A minibinder against the edge of a cyclase sheet

A phenylalanine projects from a strand near the C-terminus of the target, a cyclase, with an arginine and a glutamate flanking it on the same face. A 64-residue minibinder is modelled against this site. All structures and binding effects here come from computation, not measurement, and may be mistaken.

Target: MDSPYHRYPSGRDIGDLDIDELVLPGVVVDARGLEPYDELGVEVVPSDRELTNRAVLFNFGWDEHWDTEQYRSYPYISDALIDRLIDENVGLVGVDTINVDDHRNPSRPAHSRLLDEEIFIVENLTGLDALHGESFRLFAVPIKASQTAAMPIRAFAELD

Starting binder: MNRRYKIITDLENDKNITIKIFEKDGDLYILIRYKIGDIYIYFLYRYRHSIEKLEFLKELIVKN

A model of the two together, with the target as the first chain:
Amino acid sequence: MDSPYHRYPSGRDIGDLDIDELVLPGVVVDARGLEPYDELGVEVVPSDRELTNRAVLFNFGWDEHWDTEQYRSYPYISDALIDRLIDENVGLVGVDTINVDDHRNPSRPAHSRLLDEEIFIVENLTGLDALHGESFRLFAVPIKASQTAAMPIRAFAELD
Amino acid sequence: MNRRYKIITDLENDKNITIKIFEKDGDLYILIRYKIGDIYIYFLYRYRHSIEKLEFLKELIVKN
Repeated sequence: MDSPYHRYPSGRDIGDLDIDELVLPGVVVDARGLEPYDELGVEVVPSDRELTNRAVLFNFGWDEHWDTEQYRSYPYISDALIDRLIDENVGLVGVDTINVDDHRNPSRPAHSRLLDEEIFIVENLTGLDALHGESFRLFAVPIKASQTAAMPIRAFAELD
Repeated sequence: MNRRYKIITDLENDKNITIKIFEKDGDLYILIRYKIGDIYIYFLYRYRHSIEKLEFLKELIVKN
């Protein structure tokens, strides 16, 4: 079970990371009410919503299933939604599920496509309900503890 | 400067990693403790609101 992470090229350390990229204005998208394994469509985000250089956090409400069997049958984002996130030059994508991709799909399109565009991914978020309608800045702080491609992070929101 | 903070990672289910956030002299300090066996590794960051810069300050390793 993977912790939230930021992918790094092998052999680089925290000094190679521009950690200012991990502090950015955030927006929470309401994705609650889905069934297990539902695919989240692009319509969840209004076409006129500004996403550029923001942390876009999808609140599936799935953190309530943490430490249960149902946590593994999480909803995931669609290809059309990935298209929109890339087109808008989003800085970071966050989810309150264990994985942004459907684990049944070995191609892992969100990981492959978002990370290829240098869009960060944070998974296993909690408590996103409290951020709806709030102006906040996301801090996705890396933990310099390994030379692996997956790095644990801790995230918090700073509210005005 | 009455900023509020909401931790949005699952700290209660990952007891090996904790985070503390505090302000000092207008700067935000972020202290992360990572426990590996008997070893505690502390990472200290500072965010300076005036220049919007996050910087890593120090790492401290403590063995019990």

The binder's first strand pairs with that target strand, while its sheet covers the phenylalanine, Phe156. Each step makes swaps in the parent, the best design so far, and is judged against it. Residues numbered above 64 belong to the target; lower numbers are the binder's unless stated.

The first step, K6V with N13R and F43Y, outperforms the starting design in silico. Lys6 lies against Gly127, whereas Val6, well suited to a strand, meets the hydrophobic Leu131 and Leu159. Arg13 stays on Trp66 and adds a hydrogen bond to Tyr71, and Tyr43 bonds to the Lys144 backbone. Any of these may help, and all three pass into the new parent.

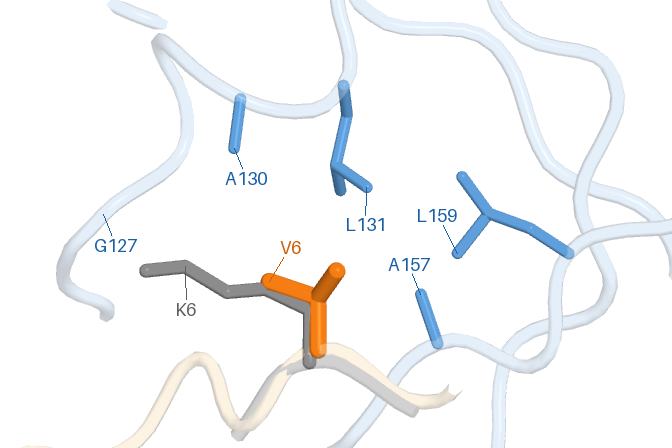
K6V near target Gly127, Leu131 and Leu159, with the old side chain gray, the new one orange and target residues blue. Only one of the repeated predictions is pictured each time, with dashes for its possible hydrogen bonds; the discussion ignores those that don't recur across predictions.

The pair I8F and D14G ranks far lower. Ile8 fills a pocket lined by Leu125, Leu128 and Leu131. Phe8 reaches further, to Leu138, but loses the hydrogen bonds to Thr126, suggesting that the ring displaces the loop. Gly14 gives up bonds to Arg154 and the target's Ser3.

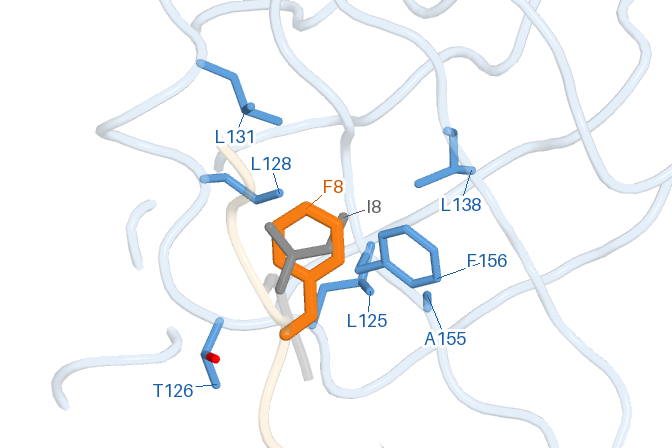
I8F among target Leu125, Thr126, Leu128, Leu131 and Leu138.

With I17L and H49Q, the design is far inferior by the score. Leu17 keeps the contacts of Ile17 with Ile143 and Arg154. Gln49, however, trades the histidine's packing and hydrogen bond at Glu158 for a bond to Arg137, making it the likelier cause.

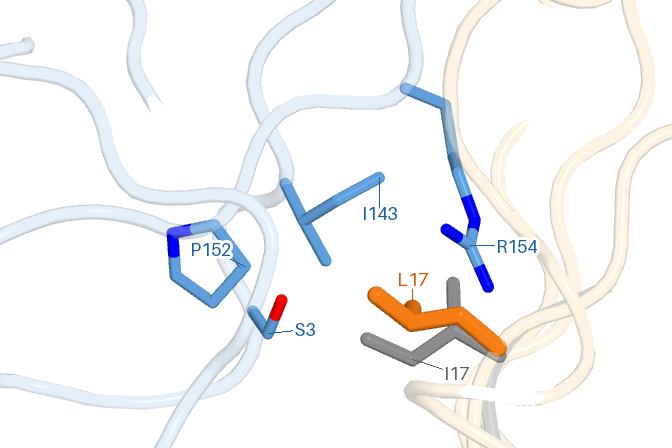
I17L beside target Ile143, Pro152 and Arg154.

Combining R13Y and Y47V underperforms badly in silico. No reliable pose emerges, so the new contacts are unknown. The swaps remove the arginine that bonds to Tyr71 and an aromatic ring that spans Arg137, Phe139 and the target's Val23, more surface than valine is likely to cover.

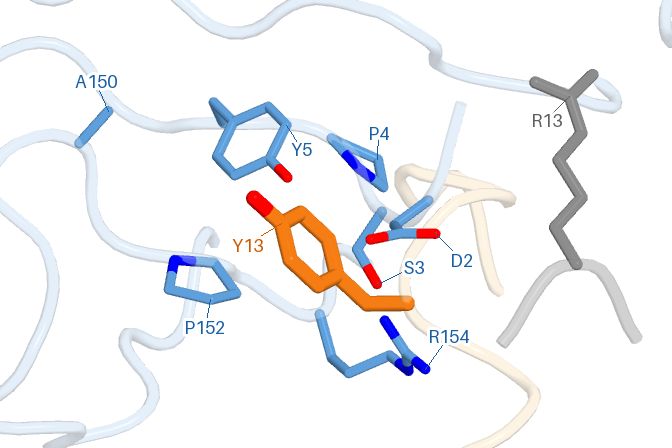
R13Y, laid onto the parent's pose, near target Pro4, Pro152 and Arg154.

Y5Q together with I21T ranks lower. Tyr5, on the pairing strand, rests on Phe156 and Glu158 and hydrogen-bonds to the latter; Gln5 retains only Phe156. Thr21 still touches that ring, but a smaller, more polar side chain probably makes a poorer cover.

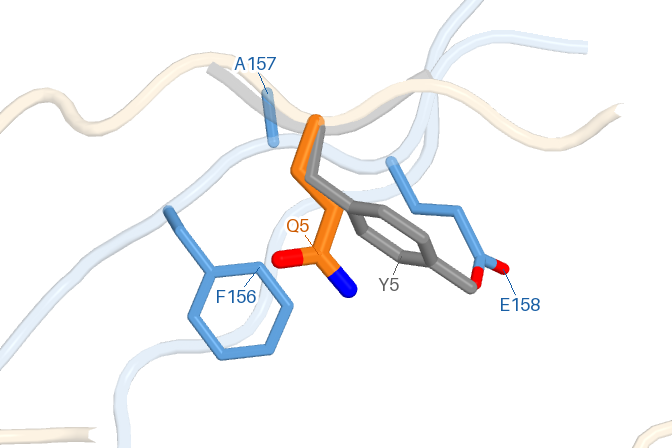
Y5Q beside target Phe156, Ala157 and Glu158.

The triple swap Y34N, H49N and K53I is much inferior by the score. In the parent, Tyr34 leans on Ile143, His49 bonds to Glu158, and Lys53 forms a salt bridge with the target's Asp20. The variant cannot be placed with confidence, and the three losses cannot be separated.

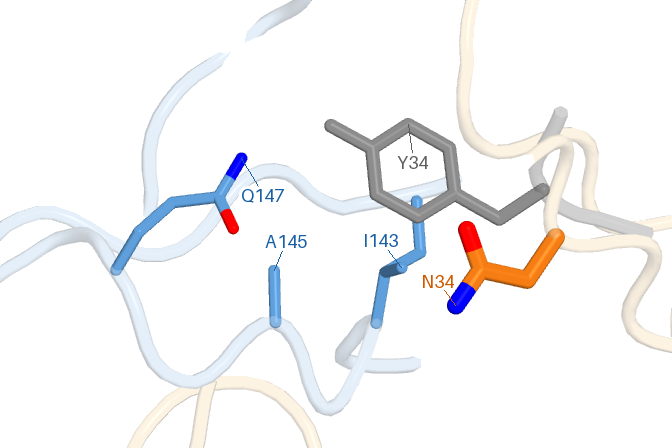
Y34N, laid onto the parent's pose, near target Ile143, Ala145 and Gln147.

When I8Y joins R13D, the design ranks far lower. The binder shifts, and Tyr8 keeps only a backbone bond to Ala155, as though its bulk and hydroxyl were excluded from the leucine-lined pocket. Asp13 loses both Trp66 and Tyr71.

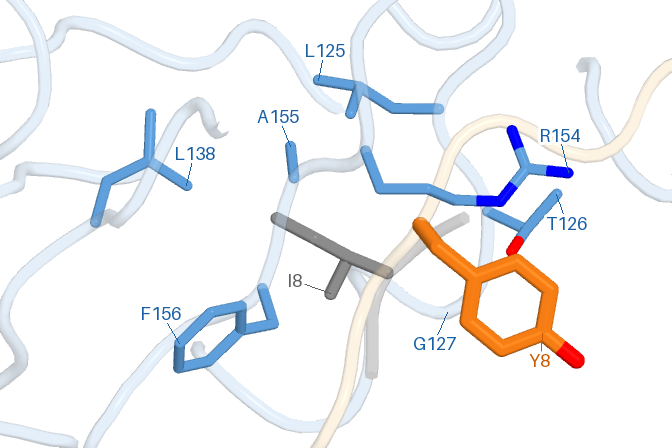
I8Y near target Leu125, Thr126, Leu138 and Ala155.

A variant carrying I8L and L11D outperforms the parent in silico. Leu8 exchanges contact with Leu125 for Ala157 and, unlike the aromatic rings, preserves the bonds to Thr126. In the same loop, Leu11 merely rests on Arg154, whereas Asp11 answers its charge with a salt bridge. Both swaps are carried forward, their separate shares unknown.

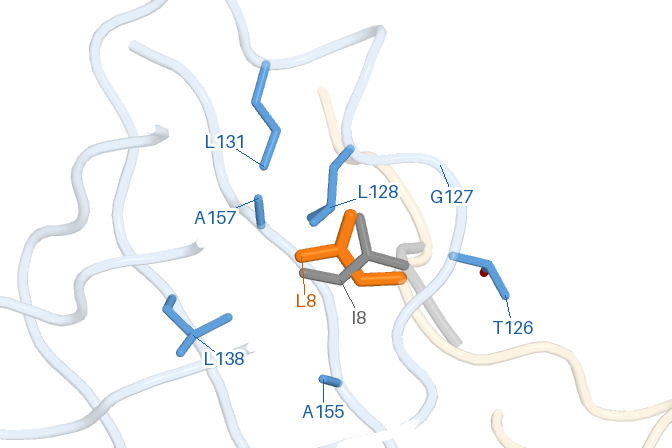
I8L among target Thr126, Leu128, Leu131 and Ala157.

D11N with R13H is inferior by the score. Neutral Asn11 only grazes Arg154, and the shorter His13 keeps Trp66 but no longer bonds to Tyr71. Asp14 takes up a salt bridge with Arg154, apparently without making good these losses.

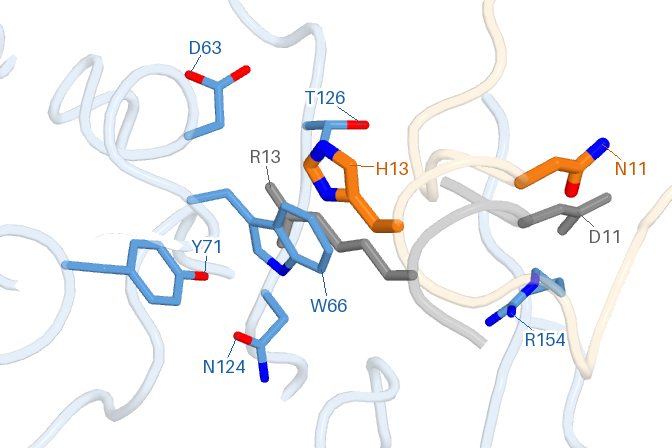
R13H and D11N near target Trp66, Tyr71 and Arg154.

The swaps V6L and T9Y rank lower. Leu6 holds Ala130 and Leu159 but loses Leu131. Thr9 bonds to the Ala155 backbone through both main chain and side chain; Tyr9 forfeits both links for one to Thr126, perhaps because a ring cannot sit so close to the target strand.

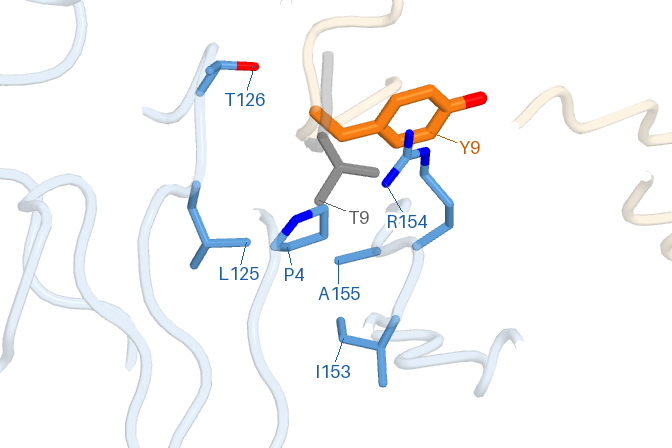
T9Y near target Thr126, Arg154 and Ala155.

Pairing I7R with I17L proves superior by the score, and both enter the parent. The contacts do not explain why: Arg7, like Ile7, only brushes the target, and Leu17 meets Ile143, Pro152 and Arg154 as before. Leucine is evidently tolerated here, which strengthens the suspicion that H49Q caused the earlier drop.

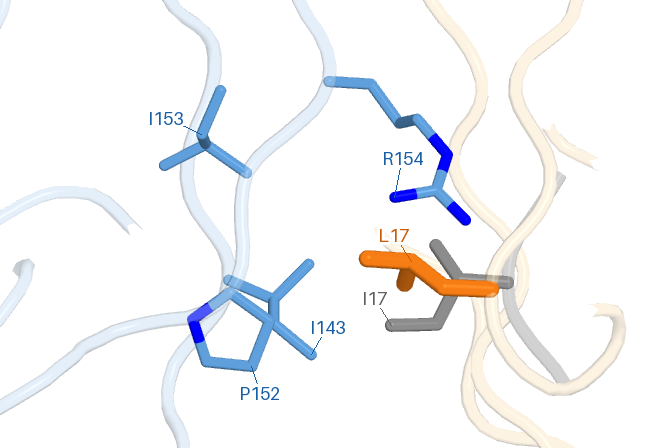
I17L against target Ile143, Pro152 and Arg154.

Y47R plus E52N underperforms in silico. Arg47 gains a salt bridge to Glu158, but loses the target's Val23 and brings positive charge close to Arg137. Asn52 meanwhile gives up the glutamate's salt bridge to that same arginine, so both swaps plausibly worsen the charge balance around it.

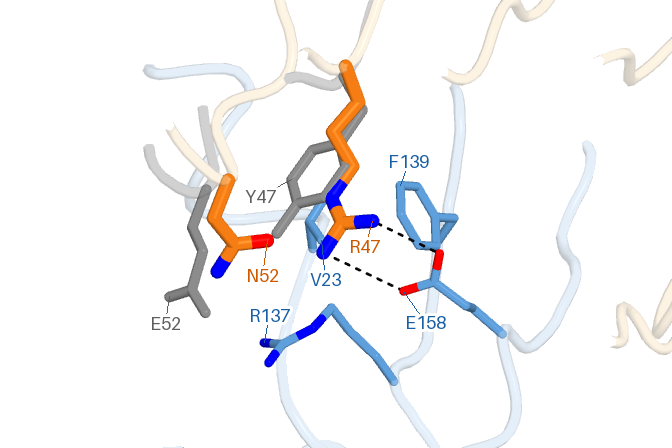
Y47R and E52N near target Val23, Arg137, Phe139 and Glu158.

The step combining R4E and Y47R also ranks lower. Glu4 keeps its backbone bond to Leu159 but cannot replace the arginine's salt bridge to Glu134. Arg47 again bridges to Glu158 while crowding Arg137, and now the packing on Phe139 and the His49 hydrogen bond are gone too.

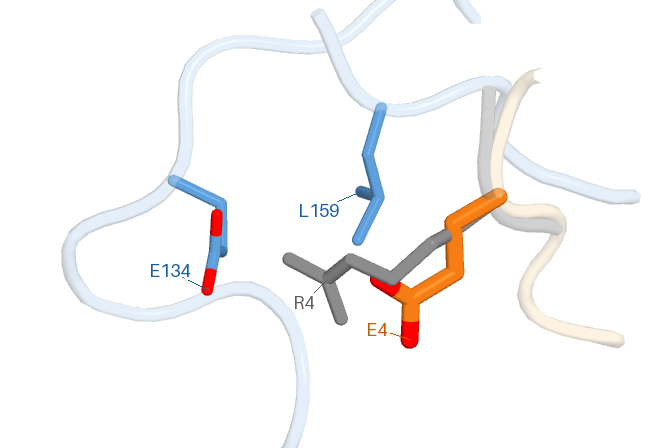
R4E beside target Glu134 and Leu159.

With L17W and K53N, the design is inferior by the score. Trp17 loses Pro152, and nearby Tyr34 comes off Ile143, hinting that the indole is too large. Asn53 reduces the salt bridge with the target's Asp20 to a hydrogen bond.

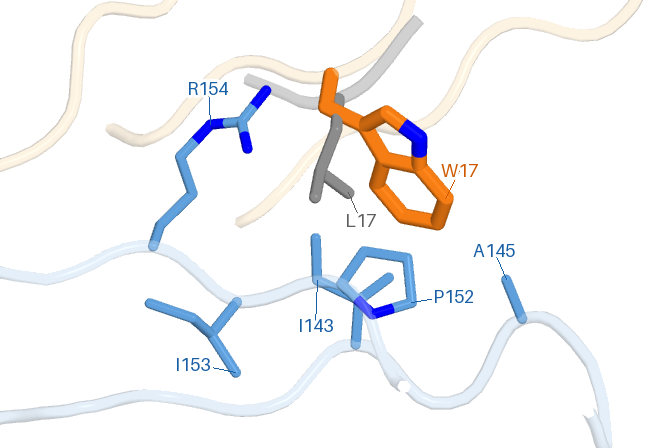
L17W near target Ile143, Pro152 and Arg154.

R7I and T9W together underperform by a wide margin in silico. Restoring Ile7 changes little at the interface, though it undoes part of a successful step. Trp9 retains only Arg154, losing the target's Pro4 and both bonds to Ala155, another sign that large rings fit poorly here.

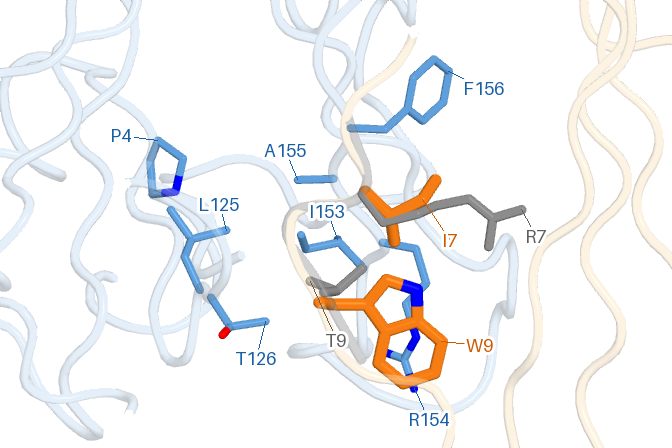
T9W and R7I near target Pro4, Arg154, Ala155 and Phe156.

The combination of R13V and Y45L ranks far lower. Val13 still touches Trp66 but lacks the bond that Arg13 makes, in this parent, to the backbone of the target's Asp63. Tyr45 covers the target's Ile14, Ile19 and Val141 and bonds to the Pro142 backbone; Leu45, shorter and without a hydroxyl, scarcely reaches this patch.

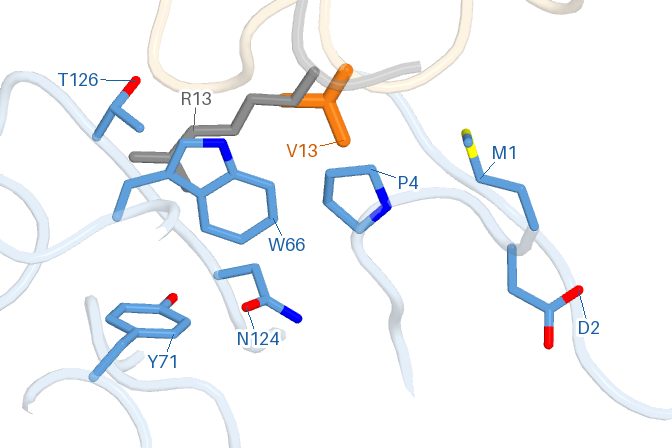
R13V near target Trp66, Tyr71 and Asn124.

Y5K alongside T9V is far inferior by the score. The pairing strand appears to slip by one residue: Val9 enters the pocket that held Leu8, and Lys5 takes the backbone bond to Leu159 from Arg4, which also loses Glu134. The Tyr5 ring and Thr9 hydroxyl may both help set the register.

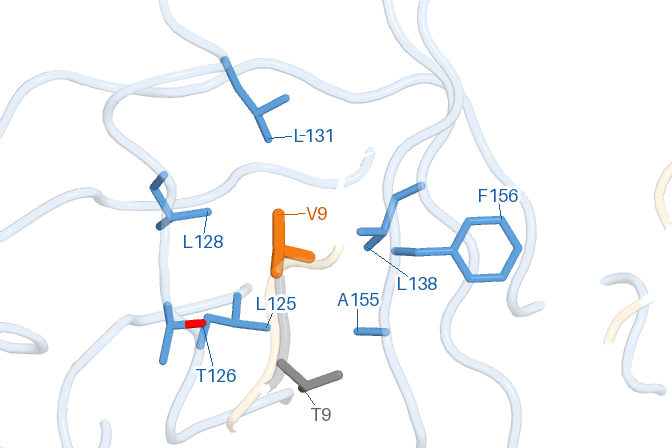
T9V, with the parent laid onto the new pose, among target Leu128, Leu131, Ala155 and Phe156.

A variant with D14E, I19P and E52D underperforms heavily in silico. Glu14 makes no lasting contact where Asp14 bonds to Arg154 and the target's Ser3. Pro19 keeps Phe156 but loses Arg154 and, lacking an amide hydrogen, probably disturbs its own strand. The shorter Asp52 loses the salt bridge to Arg137.

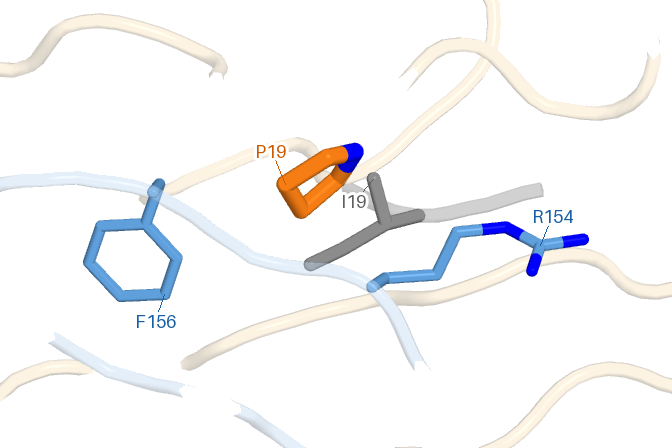
I19P beside target Arg154 and Phe156.

The set I30Q, L54I and E55V ranks far lower and yields no trustworthy pose. In the parent, Ile30 sits on Phe139, Val141 and Phe156, Leu54 on the target's Ile19 and Val23, and Glu55 hardly engages. A polar amide amid the hydrophobic face is a plausible culprit, but is not tested alone.

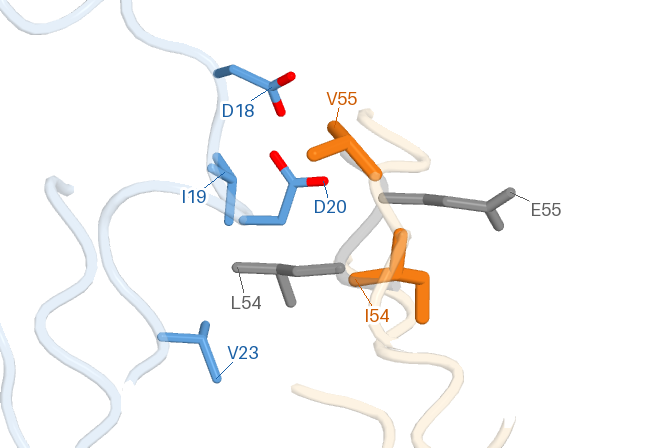
L54I and E55V near target Ile19, Asp20 and Val23.

The best design overall comes from the eleventh step and carries K6V, I7R, I8L, L11D, N13R, I17L and F43Y. It ranks far higher than the start, and its predicted interface is confident.

Final binder: MNRRYVRLTDDERDKNLTIKIFEKDGDLYILIRYKIGDIYIYYLYRYRHSIEKLEFLKELIVKN

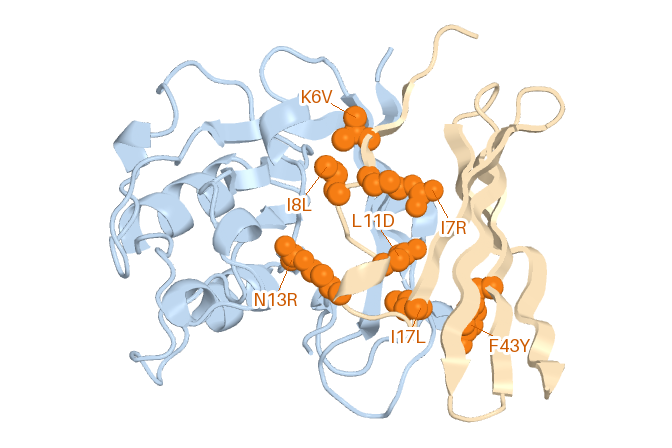
The whole final complex, target pale blue and binder pale orange, with side chains that differ from the start as orange spheres.

The predictions favor a binder that pairs in register with the target from Ala155 to Leu159, with Tyr5 over Phe156, a compact valine at 6, leucine in the pocket at 8 and a small hydroxyl-bearing residue at 9. They favor aliphatic side chains at 17, 19, 21 and 30 across the hydrophobic face, and tyrosines at 43, 45 and 47 along its border. Polar partners complete the rim: Arg4 for Glu134, Asp11 for Arg154, Arg13 beside Trp66, His49 for Glu158, Glu52 for Arg137 and Lys53 for the target's Asp20.

Because swaps come in groups, each preference is an inference. The predictions argue against aromatic rings at 8, 9 and 17, proline or polar residues in the central sheet, smaller side chains at 45 and 47, and positive charge beside Arg137.